User: Which surface of the target, a eukaryotic acylphosphatase, does this antibody Fv cover?

Target: METGGGDCVSRGAGQDLVAVVFEVHGRVQGVFFRVHTQEHAQHLGLTGWVQNMPGGTVKGEAEGPSAQVEKMLHWLRHVGSPQSRIDQLDILEKKSIAQRNYSSFEIIRKKRA

Starting design: VH: QVQLVQSGAEVKKPGSSVKVSCKASGGSLNHLAVSWVRQAPGQGLEWMGWIIPPFGLTNYAQKFQGRVIITADESSNTAYMELNSLKSEDTAVYYCAKKIYGPASGGDDDDYKIDVIWGQGTMVTVSS VL: DIVLTQTPLSLPVSLGDQASISCRSSQSLLDSDGDNQLHWYLQKPGQSPKLLIYKASNRASGVPDRFSGSGSGTDFTLKISRVEAEDLGVYFCSQTIPGSPITFGAGTKLELK

Modelled complex:
Amino acid sequence: METGGGDCVSRGAGQDLVAVVFEVHGRVQGVFFRVHTQEHAQHLGLTGWVQNMPGGTVKGEAEGPSAQVEKMLHWLRHVGSPQSRIDQLDILEKKSIAQRNYSSFEIIRKKRA
Amino acid sequence: QVQLVQSGAEVKKPGSSVKVSCKASGGSLNHLAVSWVRQAPGQGLEWMGWIIPPFGLTNYAQKFQGRVIITADESSNTAYMELNSLKSEDTAVYYCAKKIYGPASGGDDDDYKIDVIWGQGTMVTVSS
Amino acid sequence: DIVLTQTPLSLPVSLGDQASISCRSSQSLLDSDGDNQLHWYLQKPGQSPKLLIYKASNRASGVPDRFSGSGSGTDFTLKISRVEAEDLGVYFCSQTIPGSPITFGAGTKLELK
């Protein structure tokens, strides 16, 4: 059964909103990591993006309530997709934000357009 | 291949509770949500709620809020649905289900197929 | 909640006929990725539902090519080009728009005349 409807409808009303830029190292490409990340972000009510990087990592940004962002970071560090192996999660930037910069959580596809 | 095996049929009296189990094999429940869906005899499908096991996060359909408890146990790879204060209208087959992603031709993990794995169903009969 | 209205509710056919089933949504099922979050299931008597079509038009693994899905936004159609005995049963549409409860259509019973 596909899950829909996170109980967190994008309601980051400016309280405890954070933005985190992260990068995941390991066997994280070719293992459906980005679609799993997007699904979990949607369930947690997070906005942002995730992208396969040259060199084999997955990079992204998650915005939302601090507690929900921490749940996403835990998943990225310790669980991942079924076929992934997570060697390291880097937090490249973490800051409080007054409002979100993204309206959804998107997978950034291959360049070219 | 992931399979979901549910506990056996139950006969219950009004006012009691039932707890249905859903055990996964061939893969972990920890990667995506597990949903519970029921079907009264001769009726359509009704979503009850889901759990996302790694977050302990649940979402219940409003109709069942306050009566349903969905849990998951990582060590046994099993999800549970408990429905309290049973009424005769709760007579139904109860299913667990989960989405899985698999490879498609094409070579990029933007190319995937989706399937949904369902348990075999658990008949719960509520009668006085 | 997003309401899915299926027509017809009963569809008598002869083997070899083409069959067409409609699902109409009370609101658009097109998500921010450009995917329609509308899915089709078949439930044969005494069995669990089985996914046939996901995201409006994609066949699930093992589904014969006589099944096809089409439509976008609010109007969707499932077609069976040549009905076989194994196709008899009840067809449901379902939607999984993020942020909303999962819902199902009432079902269409495909049965022999």

Model: Mostly a helix running from target F33 to L44, along with the loop before it and a neighboring patch around W75 and V79. Heavy-chain CDR-H3 lies over target F32 and R34, CDR-H1 and CDR-H2 meet H40, H43 and W75, and the light chain touches the edge near Q38 and Q42. Numbering is sequential along each chain. All structures and binding effects here are computed predictions, not measurements.

User: With the starting design as the reference, would light-chain S32D make a stronger or weaker binder?

Model: Neither; predicted binding is comparable. The serine hydrogen-bonds to target S104, while the aspartate only rests against it, and light-chain P98 loses contact with target Q42. These peripheral contacts seem to matter little, and the reference stays.

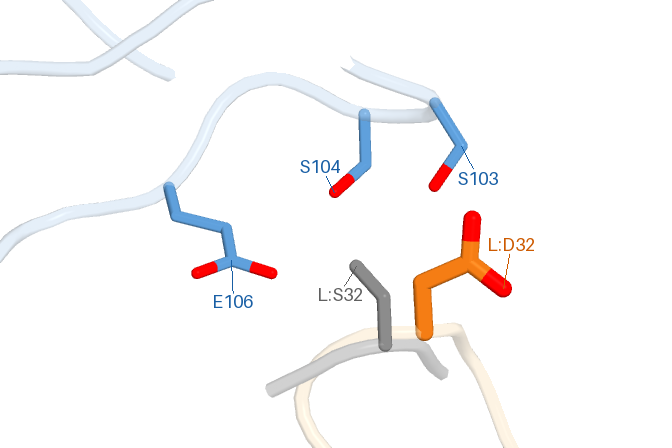
Light-chain S32D near target S103, S104 and E106, with the old side chain gray, the new one orange and target residues blue. The close-ups each come from a single predicted structure, whose polar contacts are dashed; a bond that most other predictions lack is treated as absent in the text.

User: Is the light-chain P98I mutant predicted to bind more strongly?

Model: Yes, it appears to. In CDR-L3, the proline sits against target Q42, whereas the isoleucine reaches H43. A branched hydrocarbon may cover that histidine ring well enough to offset losing the light-chain S32 bond to target S104 and the packing of heavy-chain Y101 on target E39. This mutant becomes the reference.

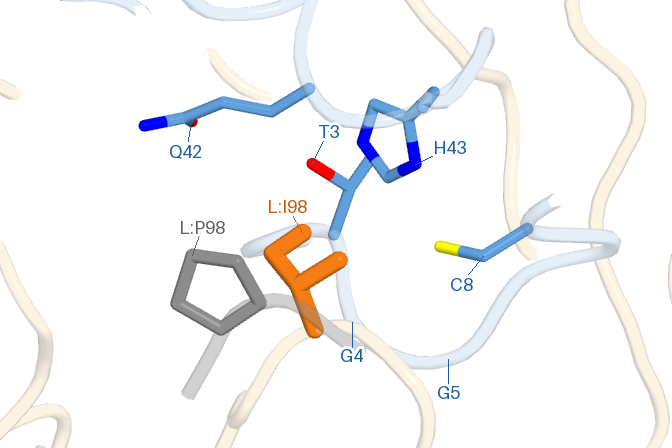
Light-chain P98I with target Q42, H43 and nearby N-terminal residues.

User: Do heavy-chain Y101F and D110S together help or hurt?

Model: Neither, by the prediction. Phenylalanine keeps the ring against target F32, V35 and H36 but lacks the hydroxyl that bonds to E39. Serine trades salt bridges with target R34 and R109 for hydrogen bonds to the same residues. The hydroxyl and charge look dispensable, though one replacement could mask the other. Neither is kept.

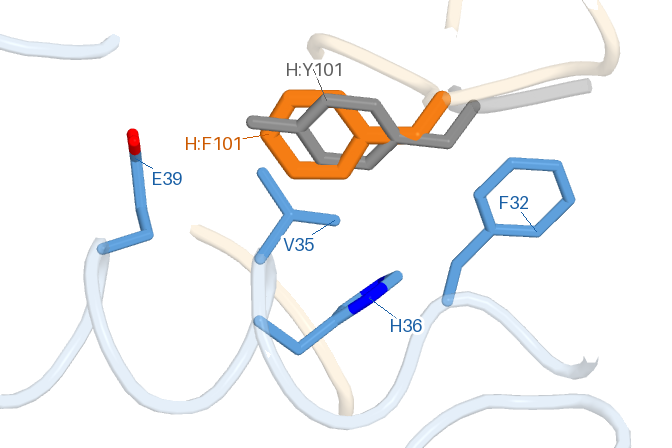
Heavy-chain Y101F with target F32, V35, H36 and E39.

User: Is heavy-chain D109Y worth pursuing for binding?

Model: No, it is predicted to bind far worse. This CDR-H3 aspartate nestles into a target loop, hydrogen-bonding to the backbone of G30, V31 and F32 and pairing with R34. Tyrosine loses that network and only grazes target R34 and R112. Its ring is probably too bulky for the site, and the reference keeps aspartate.

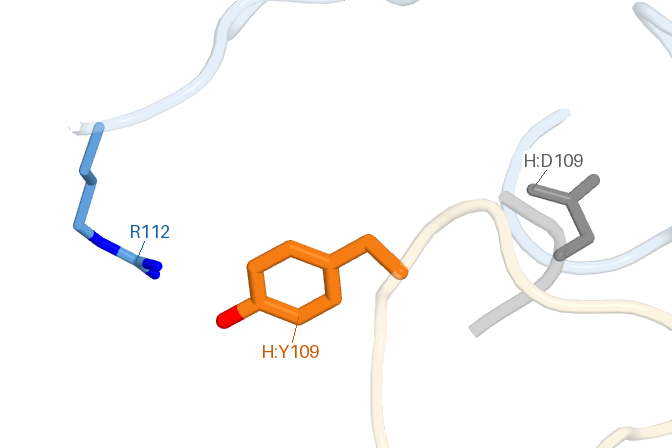
Heavy-chain D109Y near target R112, with the old binder laid onto the new pose.

User: Would heavy-chain W50T plus light-chain D33T give a stronger or weaker binder?

Model: Weaker, as modelled. The tryptophan lies against target H43, and the much smaller threonine finds no lasting contact. On the light chain, hydrogen bonds to target Q38 and Q42 give way to glancing touches. Either loss could be responsible, and both replacements are dropped.

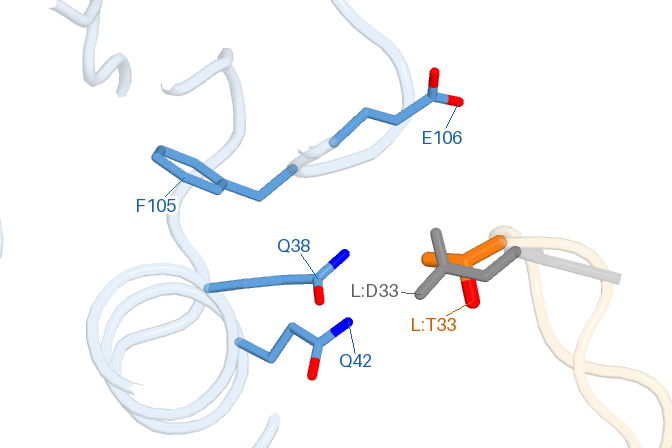
Light-chain D33T with target Q38, Q42, F105 and E106.

User: Is heavy-chain H31N predicted to strengthen binding?

Model: Yes, binding appears stronger. The CDR-H1 histidine hydrogen-bonds to target H40 through its own backbone, bonds to the G80 backbone, and touches S81 and P82. Asparagine retains only the P82 contact, and the pose shifts. Those contacts don't explain the gain, though a smaller side chain may let the antibody settle differently. This is the new reference.

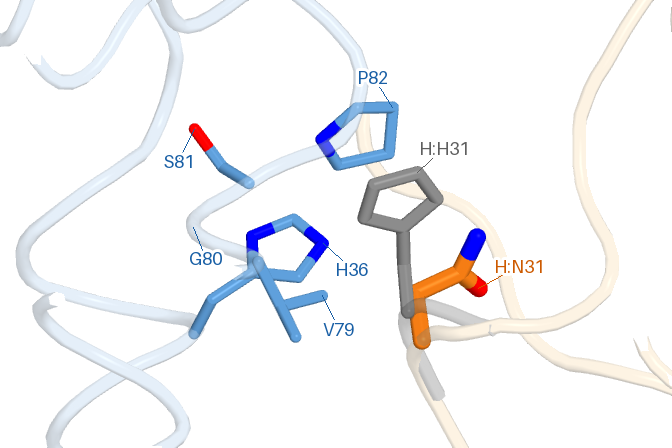
Heavy-chain H31N with target H36, V79, G80, S81 and P82.

User: Do heavy-chain N30R and P54V together help or hurt?

Model: They are predicted to help. Arginine lies against target V79, which asparagine only brushes, and valine adds V79 to the W75 contact that proline makes. The pose moves again, with heavy-chain N31 leaving target P82 to touch H36 and hydrogen-bond to H40 and W75. Fuller coverage of this nonpolar patch is a plausible reason, but the credit belongs to the pair. Both enter the reference.

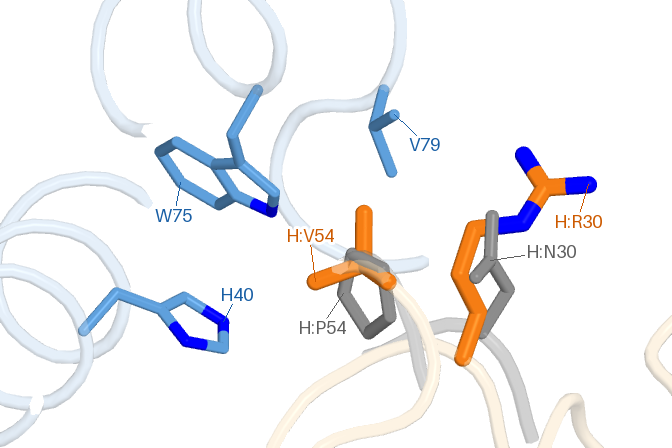
Heavy-chain P54V and N30R with target H40, W75 and V79.

User: Is light-chain D33S worth pursuing?

Model: Not for binding, which is computed to be about the same. Serine preserves the hydrogen bond to target Q38 and adds one to E106. A negative charge seems unnecessary here, and the extra bond brings no evident benefit. The reference is unchanged.

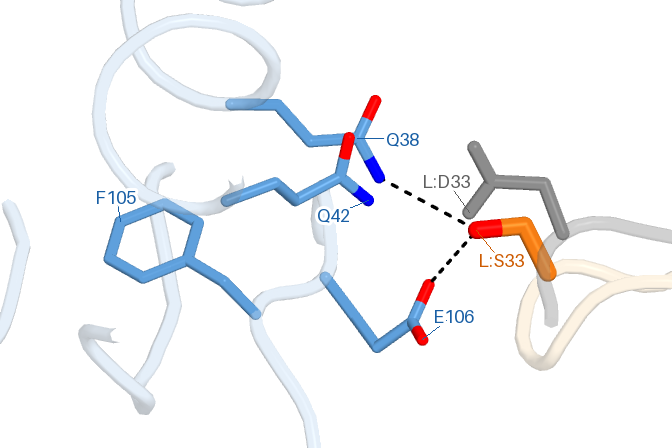
Light-chain D33S with target Q38, Q42, F105 and E106.

User: Would you expect heavy-chain N31T with light-chain S32T to bind more strongly or more weakly?

Model: More weakly, the prediction says. Heavy-chain N31 hydrogen-bonds to target H40, W75 and the G80 backbone, while threonine merely leans on H40 and W75. The heavy-chain L32 backbone does gain a bond to H40. Light-chain position 32 hardly meets the target either way, so the lost amide is the likelier cause, although it isn't isolated. Neither replacement is retained.

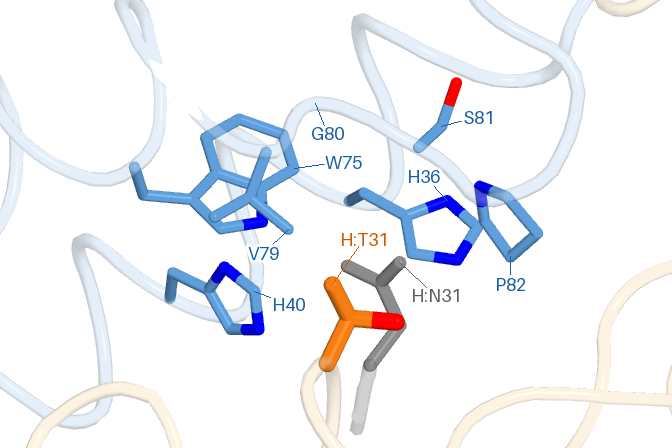
Heavy-chain N31T with target H36, H40, W75 and V79 through P82.

User: Is heavy-chain L32E predicted to bind more strongly?

Model: No, it appears to bind more weakly. Leucine fits against target H36, E39 and H40, but glutamate makes only a hydrogen bond to H36. Heavy-chain D110 also stops packing against target R109. Replacing a nonpolar surface with an acid next to target E39 is probably unfavorable, so leucine stays.

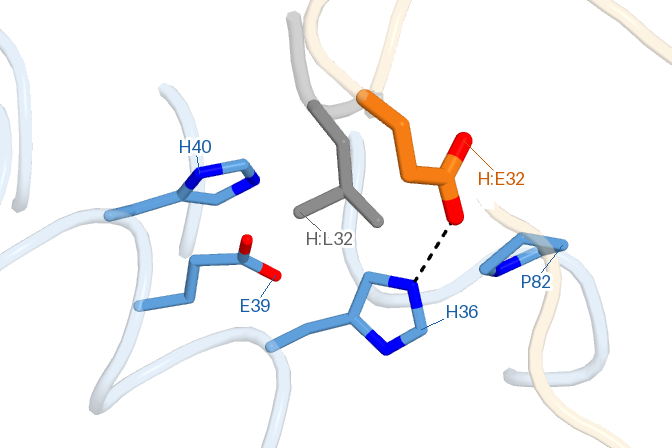
Heavy-chain L32E with target H36, E39, H40 and P82.

User: Does light-chain D33N help or hurt?

Model: Neither, in the model. Asparagine keeps the hydrogen bond to target Q38, as serine does, again suggesting that the charge is optional. The reference retains aspartate.

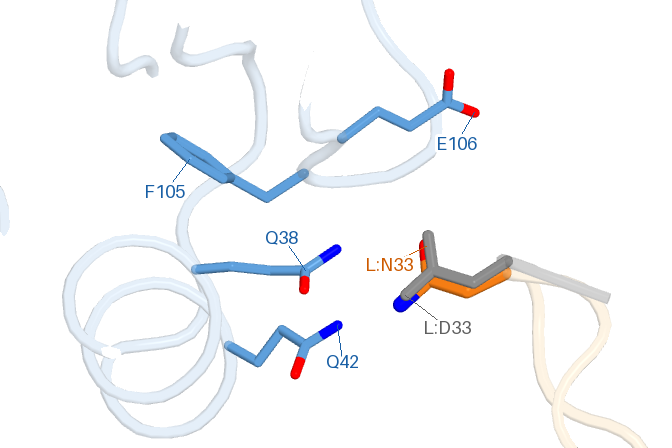
Light-chain D33N with target Q38, Q42, F105 and E106.

User: Is heavy-chain D110Y worth pursuing for binding?

Model: No, predicted binding is essentially unchanged. Aspartate forms salt bridges with target R34, R109 and K111, while tyrosine keeps only the packing against R109. Such ion pairs may be worth little if water competes for them. The replacement isn't adopted, but the tyrosine that is so costly at heavy-chain 109 is tolerated one position along.

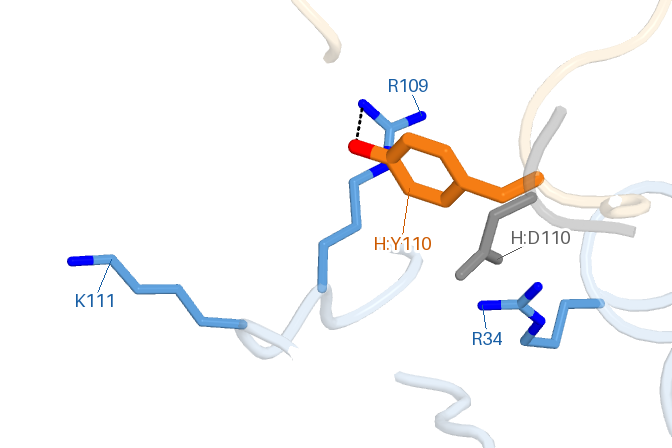
Heavy-chain D110Y with target R34, R109 and K111.

User: If heavy-chain N31H restores the original histidine, is the result stronger or weaker?

Model: Weaker, as predicted. Histidine still bonds to the target G80 backbone and regains P82, but it loses the W75 bond and H36 contact and holds H40 only through its backbone. Heavy-chain L32 also slips off target H40, while light-chain D33 gains a bond to Q42. Asparagine is favored over histidine in both backgrounds, perhaps because its compact amide fits better, and it remains.

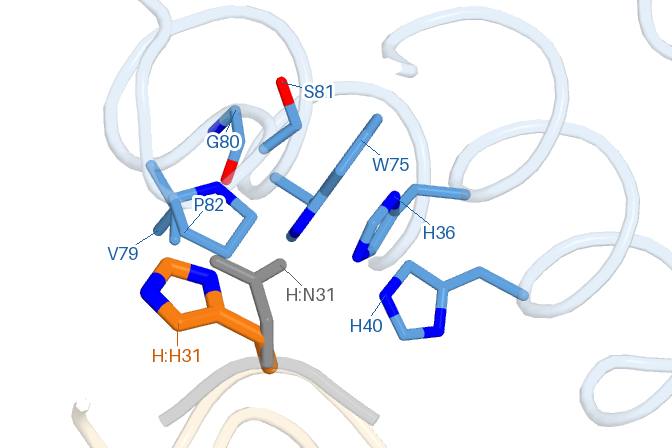
Heavy-chain N31H with target H36, H40, W75 and V79 through P82.

User: Is heavy-chain D109Q predicted to bind more strongly?

Model: No, it appears comparable. Glutamine gives up the bonds to the target loop's backbone and the R34 salt bridge, keeping only contact with G30. The contacts don't explain why this costs so little. It does suggest that tyrosine's penalty comes from bulk or shape more than from the missing charge. The reference stands.

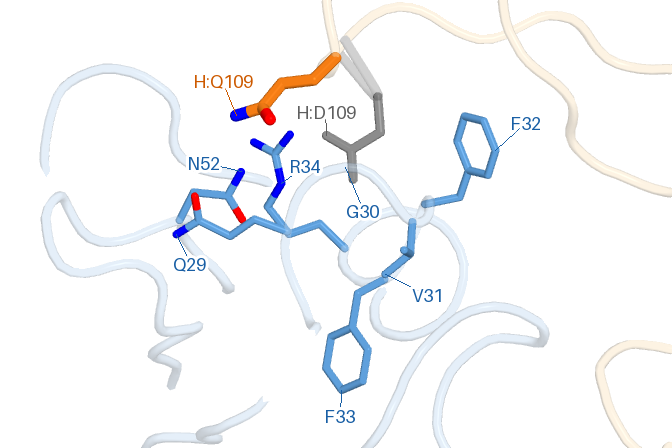
Heavy-chain D109Q with target Q29 through R34 and N52.

User: Does light-chain S32R help or hurt?

Model: Neither, computationally. Serine only skims target S104 and E106, while arginine rests on S104 and bonds to the S103 backbone. The pose shifts and light-chain D33 gains a bond to target Q42. As with aspartate here, a charge makes little difference, and the replacement is left out.

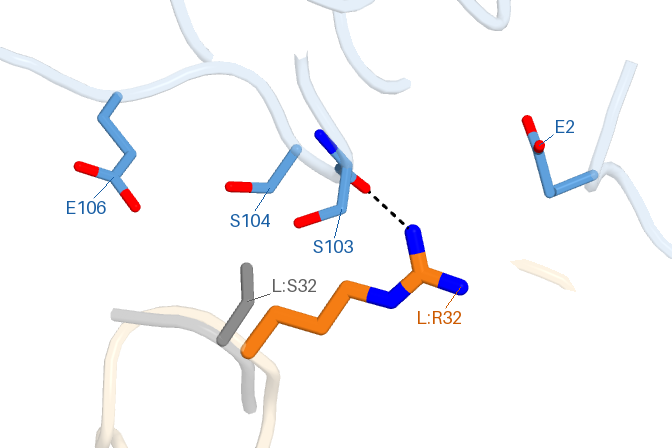
Light-chain S32R with target E2, S103, S104 and E106.

User: Which design comes out best overall?

Model: The one carrying light-chain P98I and heavy-chain N30R, H31N and P54V. It is predicted to bind far better than the starting design, with a confidently modelled interface.

Final design: VH: QVQLVQSGAEVKKPGSSVKVSCKASGGSLRNLAVSWVRQAPGQGLEWMGWIIPVFGLTNYAQKFQGRVIITADESSNTAYMELNSLKSEDTAVYYCAKKIYGPASGGDDDDYKIDVIWGQGTMVTVSS VL: DIVLTQTPLSLPVSLGDQASISCRSSQSLLDSDGDNQLHWYLQKPGQSPKLLIYKASNRASGVPDRFSGSGSGTDFTLKISRVEAEDLGVYFCSQTIIGSPITFGAGTKLELK

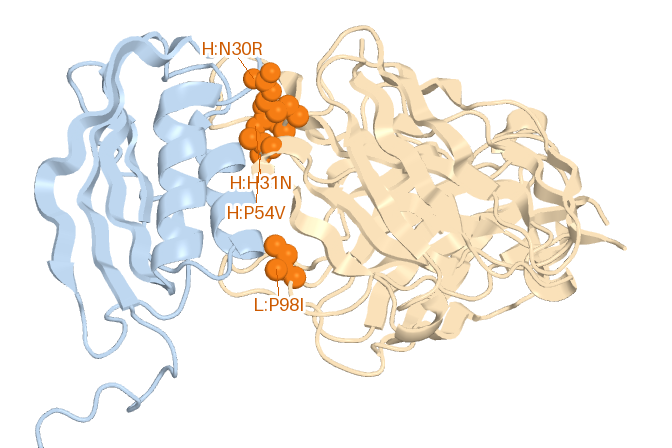
The whole final complex, with the target pale blue, the binder pale orange and side chains that differ from the start as orange spheres.

User: What does this target want from a binder?

Model: The predictions favor nonpolar coverage of the main helix and the patch beside it. That means heavy-chain L32 against target H36, E39 and H40, and light-chain I98 against Q42 and H43, alongside heavy-chain W50. Heavy-chain R30 and V54, favored as a pair, cover target V79 and W75, and heavy-chain 31 does best with a compact amide bonding to target H40, W75 and G80.

Aromatic rings at heavy-chain 101 and 112 cover target F32 and V35, and heavy-chain F55 spans H40, L44, K71 and W75, though no mutant tests removing these rings. Heavy-chain 109 accepts aspartate or glutamine, and light-chain 33 accepts small polar residues that keep the bond to target Q38. Light-chain 32 and heavy-chain 110 look permissive.

The predictions argue against a bulky ring at heavy-chain 109, an acid at heavy-chain 32 and histidine at heavy-chain 31. Threonine at heavy-chain 31, heavy-chain 50 or light-chain 33 is also suspect, though each appears only in a double mutant.